User: How does an antibody grip a protein surface that is mostly strands and loops, with glutamates and lysines scattered among a few hydrophobic side chains? My target is a bacterial thioesterase domain-containing protein, and my binder is an antibody Fv.

Target: MMSLEDIIAEYLKHPMHHNLNMNVELGKNSATITMTIHDSVINLVGILHGAIYFKLIDDACFFAALSARESSFVATSNMTIHYLKPASKGVLIAHAKMITKQGRKYLCECEIKDEEGTIYTYGSGSFIEPKKSYDYQARFKQEPI

Starting Fv: VH: QVQLQQSGAELVRPGTSVKISCKASGYSISFSHLGWVKQRPGHGLEWIGDIFPGSGKTNYNEKFKGKATLTADTSSSTAYMQLSSLTSEDSAVYFCATHGAGDDYWGQGTTLTVSS VL: DIQMTQSSSSFSVSLGDRTTITCKASEDVGRFLAWFQQKPGNAPRLLISGAGTLATGVPSRFSGSGSGKDYTLSITSLQTEDVATYYCQQTLGKIPTFGGGTKLEIK

Modelled complex:
């Protein structure tokens, strides 16, 4: 059974995350993800792609939900996001909290700030624990090519 | 568990400086803003400023610019607030606090008395 | 800076009663509103974040509501341990500012 630390390590190795200089910290029912804005995630007008804000919030909420439960996986059911300010450089800090658990459903909230405390985005959503446990080890043992 | 432990009470003379420490345990200070709050009797709570210890970037309430200097040492997990050119108006209890989604941890407070 | 106003500095209420404490912001702060409880000699304690989300370990007799500029903290079935000063705080601005506080006393 993979620990949360092992899951984070595999998350950070993923090619999608490799160039984003990311870090993940867990708390009780909470998670913090940091990411440095690189040119590769800037849109045509020189600001961060809206999809990257979603990614940070979704991933941070996922880890917050997972930190509240020792079973292996939750899936995003829905997410509502409010974009408040554009970002173009520096470090973004996503702070997420699991608000409550109702059966197999986890409700989470997240805010994204920079190092100066400016709020850029916030969101809330729900995650559902599937009835069957997901086996991370089976996925990671199947190597392509 | 997260804990913020502040340095002890200070009795100082006007015109001097003091440095108050706030030592964190149970989490990494590098990834959360840490704030400082002043409380005088009858004046409620005032936000002084905050620091992001991972970069050392600070943000000050304009009222406290030139009065307060915030620093942090990530290797010792300790944040500091220096107060300069002390007057009787600086006599207060000072708190350090983390602010993040859903968690809010406060130090026990440090009483500063400025007396001639 | 965003100013926070708590119009009542103190209330006297009876045990078991319901009471509300109000807070007004100088501009729209949306969900970025928190409530704190402080007893003499102690640090403030977070009660409510996100205008209405109970912090961990806070009894369900506490609730927060409001949006825009107008917010309330409600306490139902008041207990002796609820004697304290209550502060609102906006967290939208770069400088989070507090209301002046409302002291709750029991008759």
């Amino acid at each position: 059974m993979m620990s949360l630390e092992d899951i984070i390590a595999e998350y950070l190795k993923h090619p999608m995350h490799h160039n984003l200089n990311m870090n993940v910290e867990l708390g009780k029912n909470s998670a913090t993800i940091t990411m440095t804005i690189h040119d590769s995630v800037i849109n045509l007008v020189g600001i961060l792609h809206g999809a990257i804000y979603f990614k940070l919030i979704d991933d941070a909420c996922f880890f917050a939900a997972l930190s509240a439960r020792e079973s292996s996986f939750v899936a995003t059911s829905n997410m509502t996001i409010h974009y408040l300010k554009p970002a173009s450089k520096g470090v973004l800090i996503a702070h997420a909290k699991m608000i409550t658990k109702q059966g197999r459903k986890y409700l989470c909230e997240c805010e994204i700030k920079d190092e100066e405390g400016t709020i850029y985005t916030y969101g809330s959503g729900s995650f559902i624990e599937p009835k069957k446990s997901y086996d991370y080890q089976a996925r990671f043992k199947q190597e392509p090519i | 568990q997260v804990q913020l432990q502040q340095s002890g009470a200070e009795l100082v003379r006007p015109g001097t400086s003091v440095k108050i420490s706030c030592k964190a345990s149970g989490y990494s200070i590098s990834f959360s803003h840490l704030g400082w709050v002043k409380q005088r009797p009858g004046h409620g709570l005032e936000w002084i400023g905050d620091i992001f210890p991972g970069s050392g970037k600070t943000n000050y309430n304009e009222k406290f610019k030139g009065k307060a200097t915030l620093t942090a040492d990530t290797s010792s997990s300790t944040a500091y607030m220096q107060l300069s050119s002390l007057t009787s108006e600086d006599s207060a209890v000072y708190f350090c606090a983390t602010h993040g989604a859903g968690d809010d941890y406060w130090g026990q407070g440090t009483t500063l008395t400025v007396s001639s | 800076d965003i100013q926070m106003t708590q119009s009542s500095s103190s209330f006297s209420v009876s045990l078991g009663d319901r009471t509300t404490i109000t807070c007004k912001a100088s501009e729209d702060v949306g969900r970025f509103l928190a409530w704190f409880q402080q007893k003499p000699g102690n640090a403030p304690r977070l009660l409510i974040s996100g205008a209405g989300t109970l912090a961990t370990g806070v009894p369900s007799r506490f609730s927060g509501s409001g949006s825009g500029k107008d917010y309330t903290l409600s306490i139902t079935s008041l207990q002796t341990e609820d004697v304290a000063t209550y502060y609102c705080q906006q967290t939208l601005g770069k400088i989070p500012t507090f209301g002046g506080g409302t002291k709750l006393e029991i008759k």

Advisor: It has to cover the nonpolar patches while leaving charged groups either solvated or paired. All structures and outcomes here are computational predictions for the interface, not measurements.

Numbering runs sequentially along each chain, with no antibody scheme, and binder residues are marked heavy or light. At the start, heavy CDR-H1 and CDR-H2 meet the target around Glu25, Ile93 and the acidic Asp114 to Gly117 loop. The light chain lies against target residues including Glu109, Ile119 and Tyr122. Each candidate is compared with the parent sequence, meaning the best design so far.

User: Is binding preserved in the heavy G100S candidate?

Advisor: Yes, predicted binding is essentially preserved. Heavy Gly100 in CDR-H3 has no consistent contact, and serine only grazes target His95. The substitution is not kept.

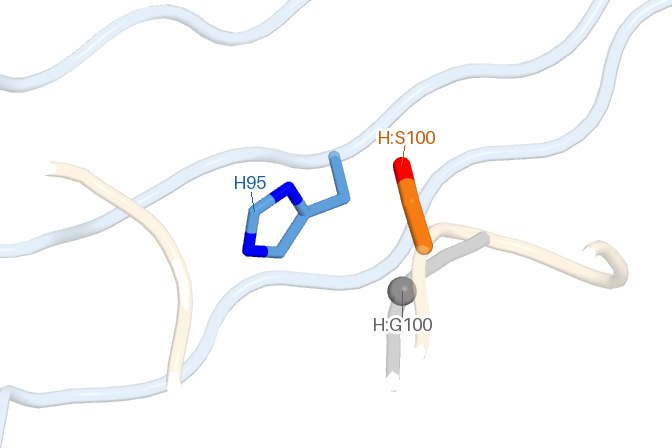
Heavy G100S beside target His95, with the old residue gray, the new one orange and the target blue. Only one of the repeated predictions is pictured each time, with dashes for its possible hydrogen bonds; the description keeps to bonds found in a majority of the models.

User: Following heavy S32H/H33F/F52Y, how does the binder compare with the parent sequence?

Advisor: It is predicted to bind better. In CDR-H1, heavy Ser32 only brushes target His95, whereas histidine rests against it and hydrogen-bonds to target Glu25. Heavy Phe33 gives up the old histidine's hydrogen bonds to the target loop backbone and lies along Glu115, Glu116 and Gly117. In CDR-H2, heavy Tyr52 keeps phenylalanine's contacts with target Ile93 and Glu115.

Nearby, heavy Asn59 gains a hydrogen bond to the target Glu116 backbone, while heavy Ser55 loses its bond to target Glu115. No substitution can take the credit alone, and all three pass into the new parent sequence.

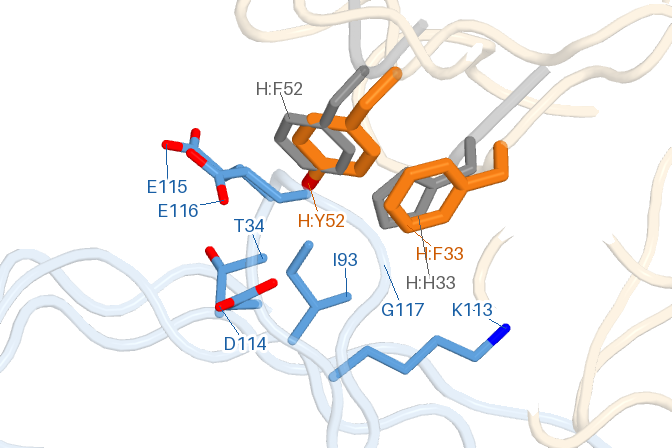
Heavy H33F and F52Y with target Ile93 and the Lys113 to Gly117 stretch.

User: Should I expect heavy S28T/F33N/G100P to boost binding?

Advisor: No, expect a steep decline. In the parent sequence, the heavy Ser28 backbone bonds to target Glu25 and heavy Phe33 covers the acidic loop. The candidate cannot be placed reliably, so its contacts are unknown. Losing the ring or stiffening CDR-H3 with proline could each contribute.

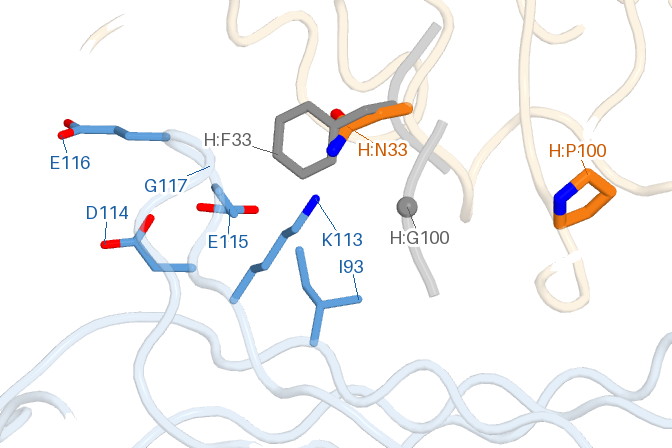
Heavy F33N and G100P overlaid on the parent pose, with target Ile93 and Lys113 to Gly117.

User: What is the expected affinity change for heavy S28N?

Advisor: A predicted increase. This CDR-H1 position keeps its backbone hydrogen bond to target Glu25, and asparagine also packs against that glutamate. Heavy Phe31 gains contact with target Thr32, suggesting a snugger fit of the loop on the strands. The substitution joins the parent sequence.

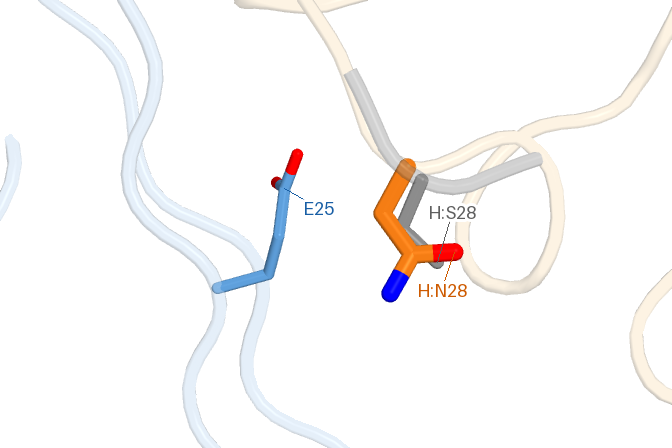
Heavy S28N beside target Glu25.

User: Does heavy F31M gain or lose affinity compared with the parent sequence?

Advisor: Neither; modelled affinity is conserved. Heavy Phe31 lies across target Asn23, Glu25, Thr32 and Thr34. Methionine covers much the same patch, exchanging Thr34 for Val24, so a flexible nonpolar chain apparently can stand in for the ring. The parent sequence keeps phenylalanine.

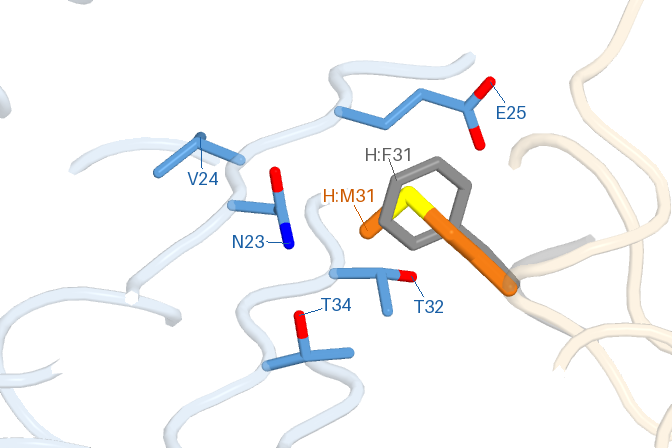
Heavy F31M with target Asn23, Val24, Glu25, Thr32 and Thr34.

User: Is heavy F33L/K57R/A101V enhancing, neutral or detrimental?

Advisor: Strongly detrimental, by prediction. It alters heavy Phe33 on the acidic loop, heavy Lys57 with its salt bridges to target Glu115 and Glu116, and heavy Ala101, whose backbone bonds to target Ser30. No dependable binding geometry emerges. Hydrophobicity and charge are broadly conserved, so shape may be the problem, though the responsible position is unclear.

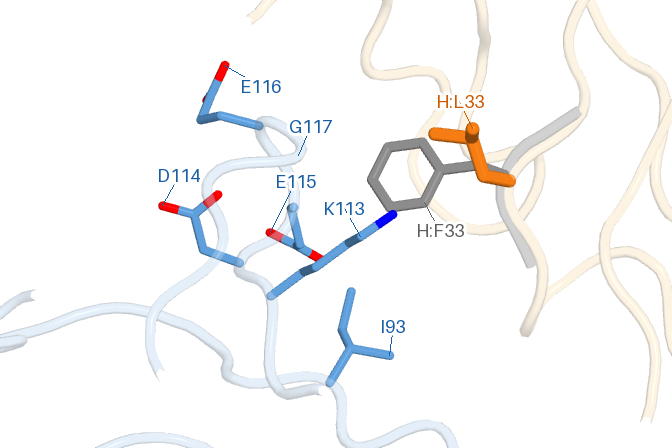
Heavy F33L overlaid on the parent pose, near target Ile93 and Lys113 to Gly117.

User: Does heavy F33R/Y52F/K57R preserve binding?

Advisor: No, predicted binding is greatly reduced. All three original residues touch target Glu115, and their replacements have no trustworthy placement. Extra positive charge might seem suited to an acidic loop, but this combination suggests that charge cannot make up for fit.

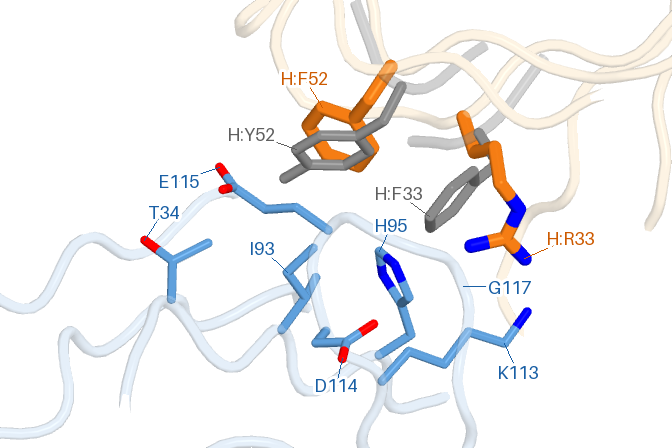
Heavy F33R and Y52F overlaid on the parent pose, with target Ile93, His95 and Glu115.

User: How does heavy Y27L/F33L/S55D compare with the parent sequence?

Advisor: It is predicted to bind far worse. Heavy Tyr27 only skims target Glu25, while heavy Phe33 and Ser55 sit against target Glu115. The new contacts cannot be assigned with confidence. Aspartate could repel that glutamate, and the ring at heavy position 33 is again missing, but these effects are not separated.

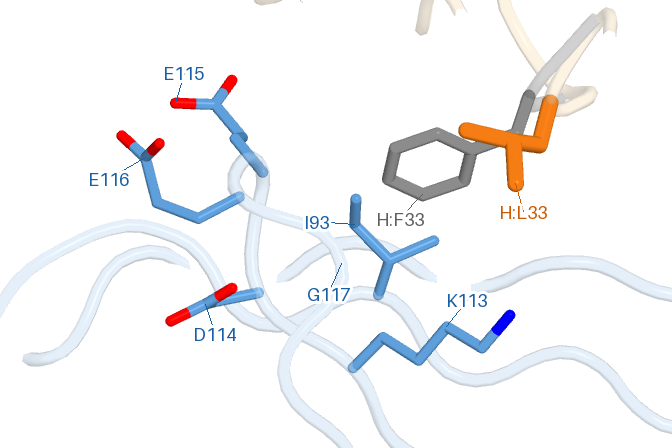
Heavy F33L overlaid on the parent pose, beside target Ile93 and Lys113 to Gly117.

User: Should I expect a boost from heavy H32S/Y52F/H99N?

Advisor: No, expect a decline. Returning heavy position 32 to serine removes the hydrogen bond to target Glu25 and the packing against target His95. Heavy Asn28 also loses its backbone bond to Glu25. Heavy Phe52 keeps tyrosine's partners, and heavy Asn99 in CDR-H3 just reaches His95, where histidine had no stable contact. The looser hold on Glu25 is a plausible cause, though not an isolated one.

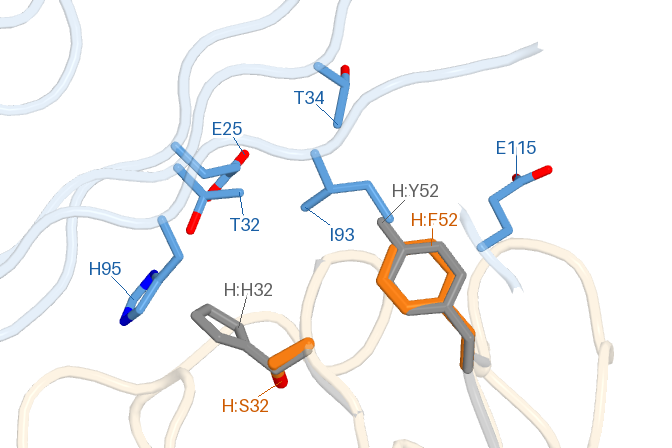
Heavy H32S and Y52F with target Glu25, Ile93, His95 and Glu115.

User: What affinity change is expected for heavy Y27R/F31H/S55Q?

Advisor: A large predicted decrease. The parent has heavy Tyr27 at the edge of target Glu25, heavy Phe31 across the strands and heavy Ser55 against target Glu115. The candidate finds no convincing pose. A more polar ring on the strands or a longer chain by the loop might interfere, but contacts cannot settle this.

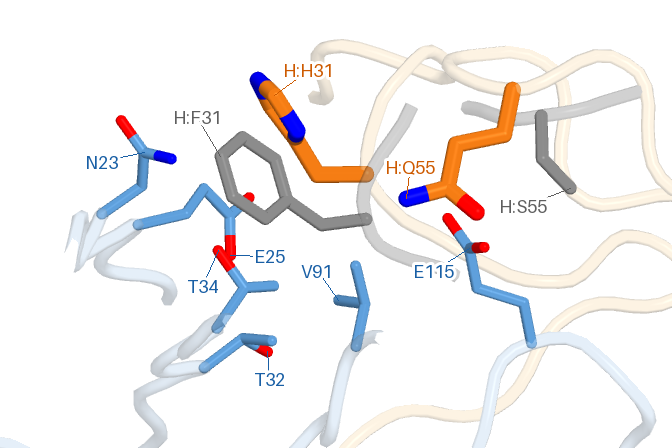
Heavy F31H and S55Q overlaid on the parent pose, with target Asn23, Glu25, Thr32 and Glu115.

User: Explain whether light R31I/T53N/K94I gains or loses affinity.

Advisor: It loses a great deal of predicted affinity. Light Arg31 in CDR-L1 forms salt bridges with target Glu109 and Glu111; isoleucine retains only the contact with target Tyr122. Light Asn53 in CDR-L2 stays against target Ile99 and adds hydrogen bonds to Glu109 and Tyr122, while light position 94 in CDR-L3 remains peripheral. Heavy Phe31 also loses target Thr32. A reasonable inference is that the new hydrogen bonds cannot repay the lost charge pairing.

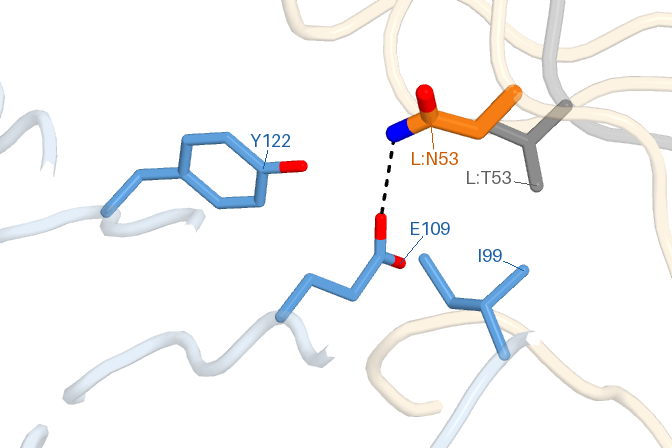
Light T53N with target Ile99, Glu109 and Tyr122.

User: Classify heavy F31P/S55N together with light L92Y: enhancing, neutral or detrimental?

Advisor: Severely detrimental in the prediction. The substitutions affect heavy Phe31 on the strands, heavy Ser55 at target Glu115, and light Leu92 in CDR-L3, which hardly reaches target Ile119. The resulting complex is too uncertain to interpret. Proline removes a broad side chain and constrains the backbone, but the other changes may also matter.

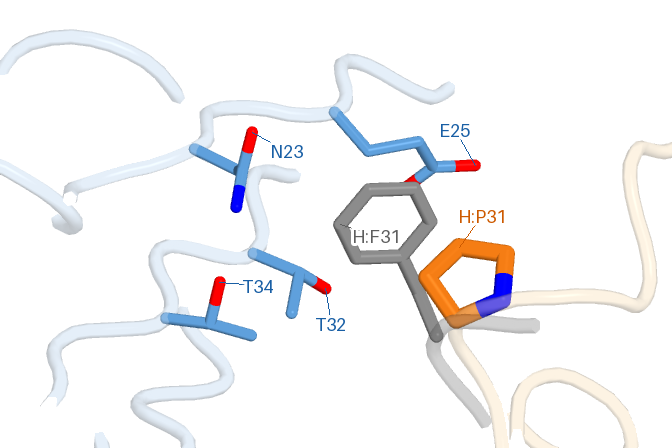
Heavy F31P overlaid on the parent pose, with target Asn23, Glu25, Thr32 and Thr34.

User: Is binding preserved with heavy D103Y?

Advisor: No, it is predicted to be reduced. Neither aspartate nor tyrosine at this CDR-H3 position makes a persistent target contact, so the contacts do not explain the decline.

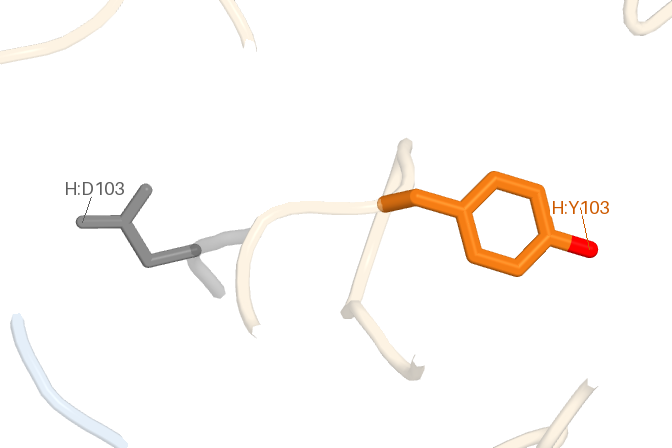
Heavy D103Y with the parent overlaid on the candidate's pose and no target residue close enough to draw.

User: Following heavy A101I, how does binding compare?

Advisor: It is predicted to be comparable. Heavy Ala101 in CDR-H3 bonds through its backbone to target Ser30, whereas isoleucine nestles against target Lys97, Glu109, Cys110 and Glu111. Heavy Phe33 also reaches target Ile93, and heavy Asp103 pairs with target Lys97. The added contact may be offset by the lost bond or by burying charged groups. Alanine stays.

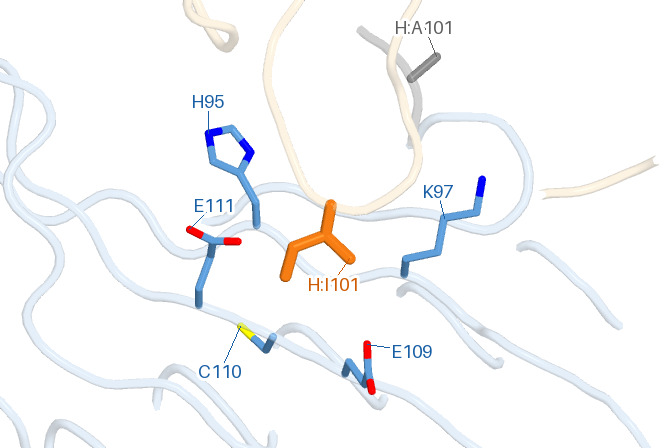
Heavy A101I with the parent overlaid on the candidate's pose, near target His95, Lys97 and Glu109 to Glu111.

User: Should I expect heavy F33N alone to boost binding?

Advisor: No, expect a large decline. Replacing the ring that covers target Glu115, Glu116 and Gly117 with a small amide is enough to leave the binder without a reliable pose. Histidine supports a pose in the starting design, while the candidates with leucine or arginine here do not, although they carry other substitutions. This suggests that the loop favors a flat aromatic partner.

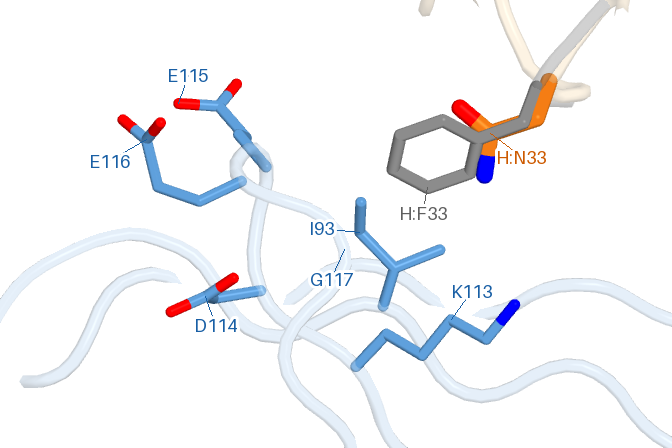
Heavy F33N overlaid on the parent pose, with target Ile93 and Lys113 to Gly117.

User: What is the expected affinity change for heavy Y52E?

Advisor: A large computed decrease. Heavy Tyr52 spans target Ile93 and Glu115, as phenylalanine also can, but with glutamate no credible arrangement appears. It probably covers the isoleucine poorly and brings negative charge up to an already acidic loop.

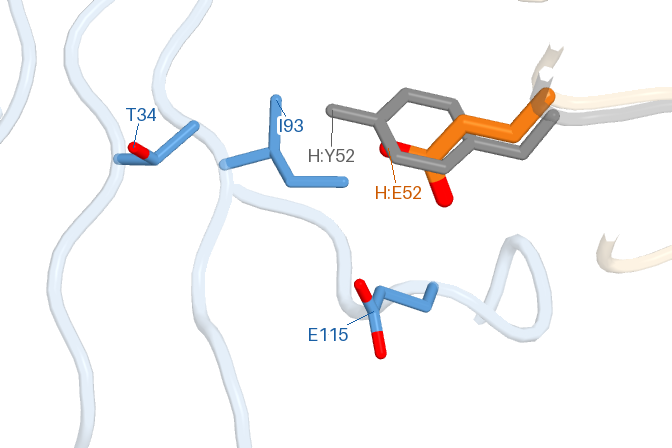
Heavy Y52E overlaid on the parent pose, with target Thr34, Ile93 and Glu115.

User: Does heavy F31Y/S55T with light F32L gain or lose affinity?

Advisor: It is predicted to lose affinity heavily. Heavy Tyr31 adds a hydrogen bond to target Asn23 but loses target Thr32, and heavy Thr55 stays against target Glu115. In CDR-L1, light Phe32 covers target Leu84, Glu111, Ile119 and Tyr122, while leucine reaches only Ile119 and Tyr122. Neighboring light Arg31 loses its salt bridge to target Glu109 and its contact with Tyr122.

Heavy Phe33 gains target Lys113, and heavy Ala101 gains target Cys110 and Glu111, evidently without compensating. Erosion of the light chain patch is a likely explanation, but no candidate isolates it.

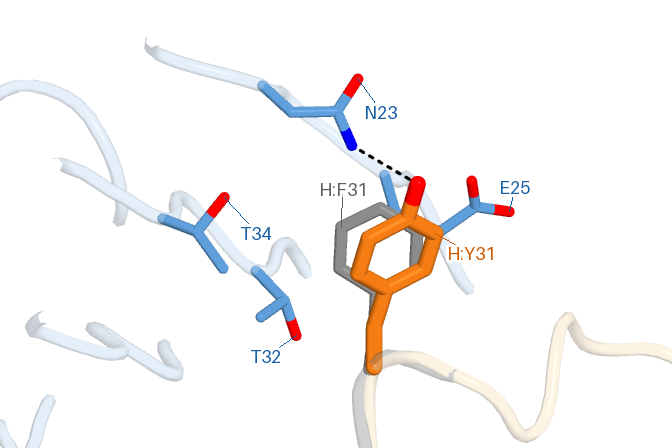
Heavy F31Y with target Asn23, Glu25, Thr32 and Thr34.

User: Which design comes out best overall?

Advisor: The one carrying heavy S28N/S32H/H33F/F52Y, with the light chain unchanged. It is predicted to bind far better than the start, with moderate confidence in its modelled interface.

Final Fv: VH: QVQLQQSGAELVRPGTSVKISCKASGYNISFHFLGWVKQRPGHGLEWIGDIYPGSGKTNYNEKFKGKATLTADTSSSTAYMQLSSLTSEDSAVYFCATHGAGDDYWGQGTTLTVSS VL: DIQMTQSSSSFSVSLGDRTTITCKASEDVGRFLAWFQQKPGNAPRLLISGAGTLATGVPSRFSGSGSGKDYTLSITSLQTEDVATYYCQQTLGKIPTFGGGTKLEIK

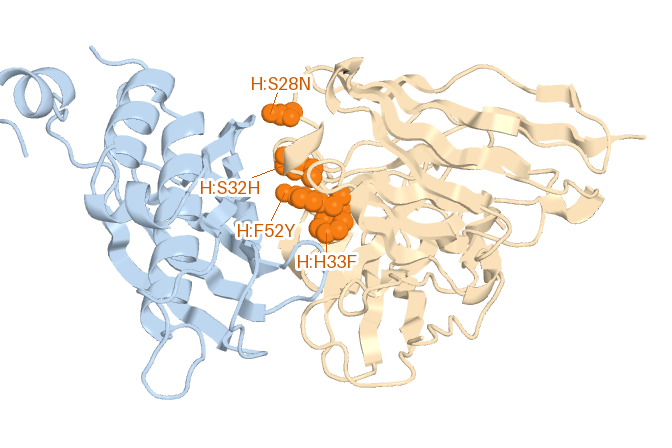
The final complex, with the target pale blue, the binder pale orange and side chains that differ from the start as orange spheres.

User: What does this target want from a binder?

Advisor: The predictions most clearly favor aromatic rings at heavy positions 33 and 52, against the target's Glu115 to Gly117 loop and Ile93. Beside them, heavy Lys57 supplies positive charge and heavy Asn59 bonds to the loop backbone. Around target Glu25, they favor heavy Asn28, probably heavy His32, and a sizeable nonpolar residue at heavy position 31, either phenylalanine or methionine.

On evidence from combined substitutions, they also favor keeping cationic light Arg31 by target Glu109 and Glu111, and aromatic light Phe32 over target Leu84, Ile119 and Tyr122. CDR-H3 accepts heavy Ser100 or Ile101 without predicted benefit. The substitutions to avoid are heavy F33N, Y52E and D103Y, and the predictions more broadly caution against giving up an interface ring that covers the acidic loop or a charge that pairs with the target's glutamates.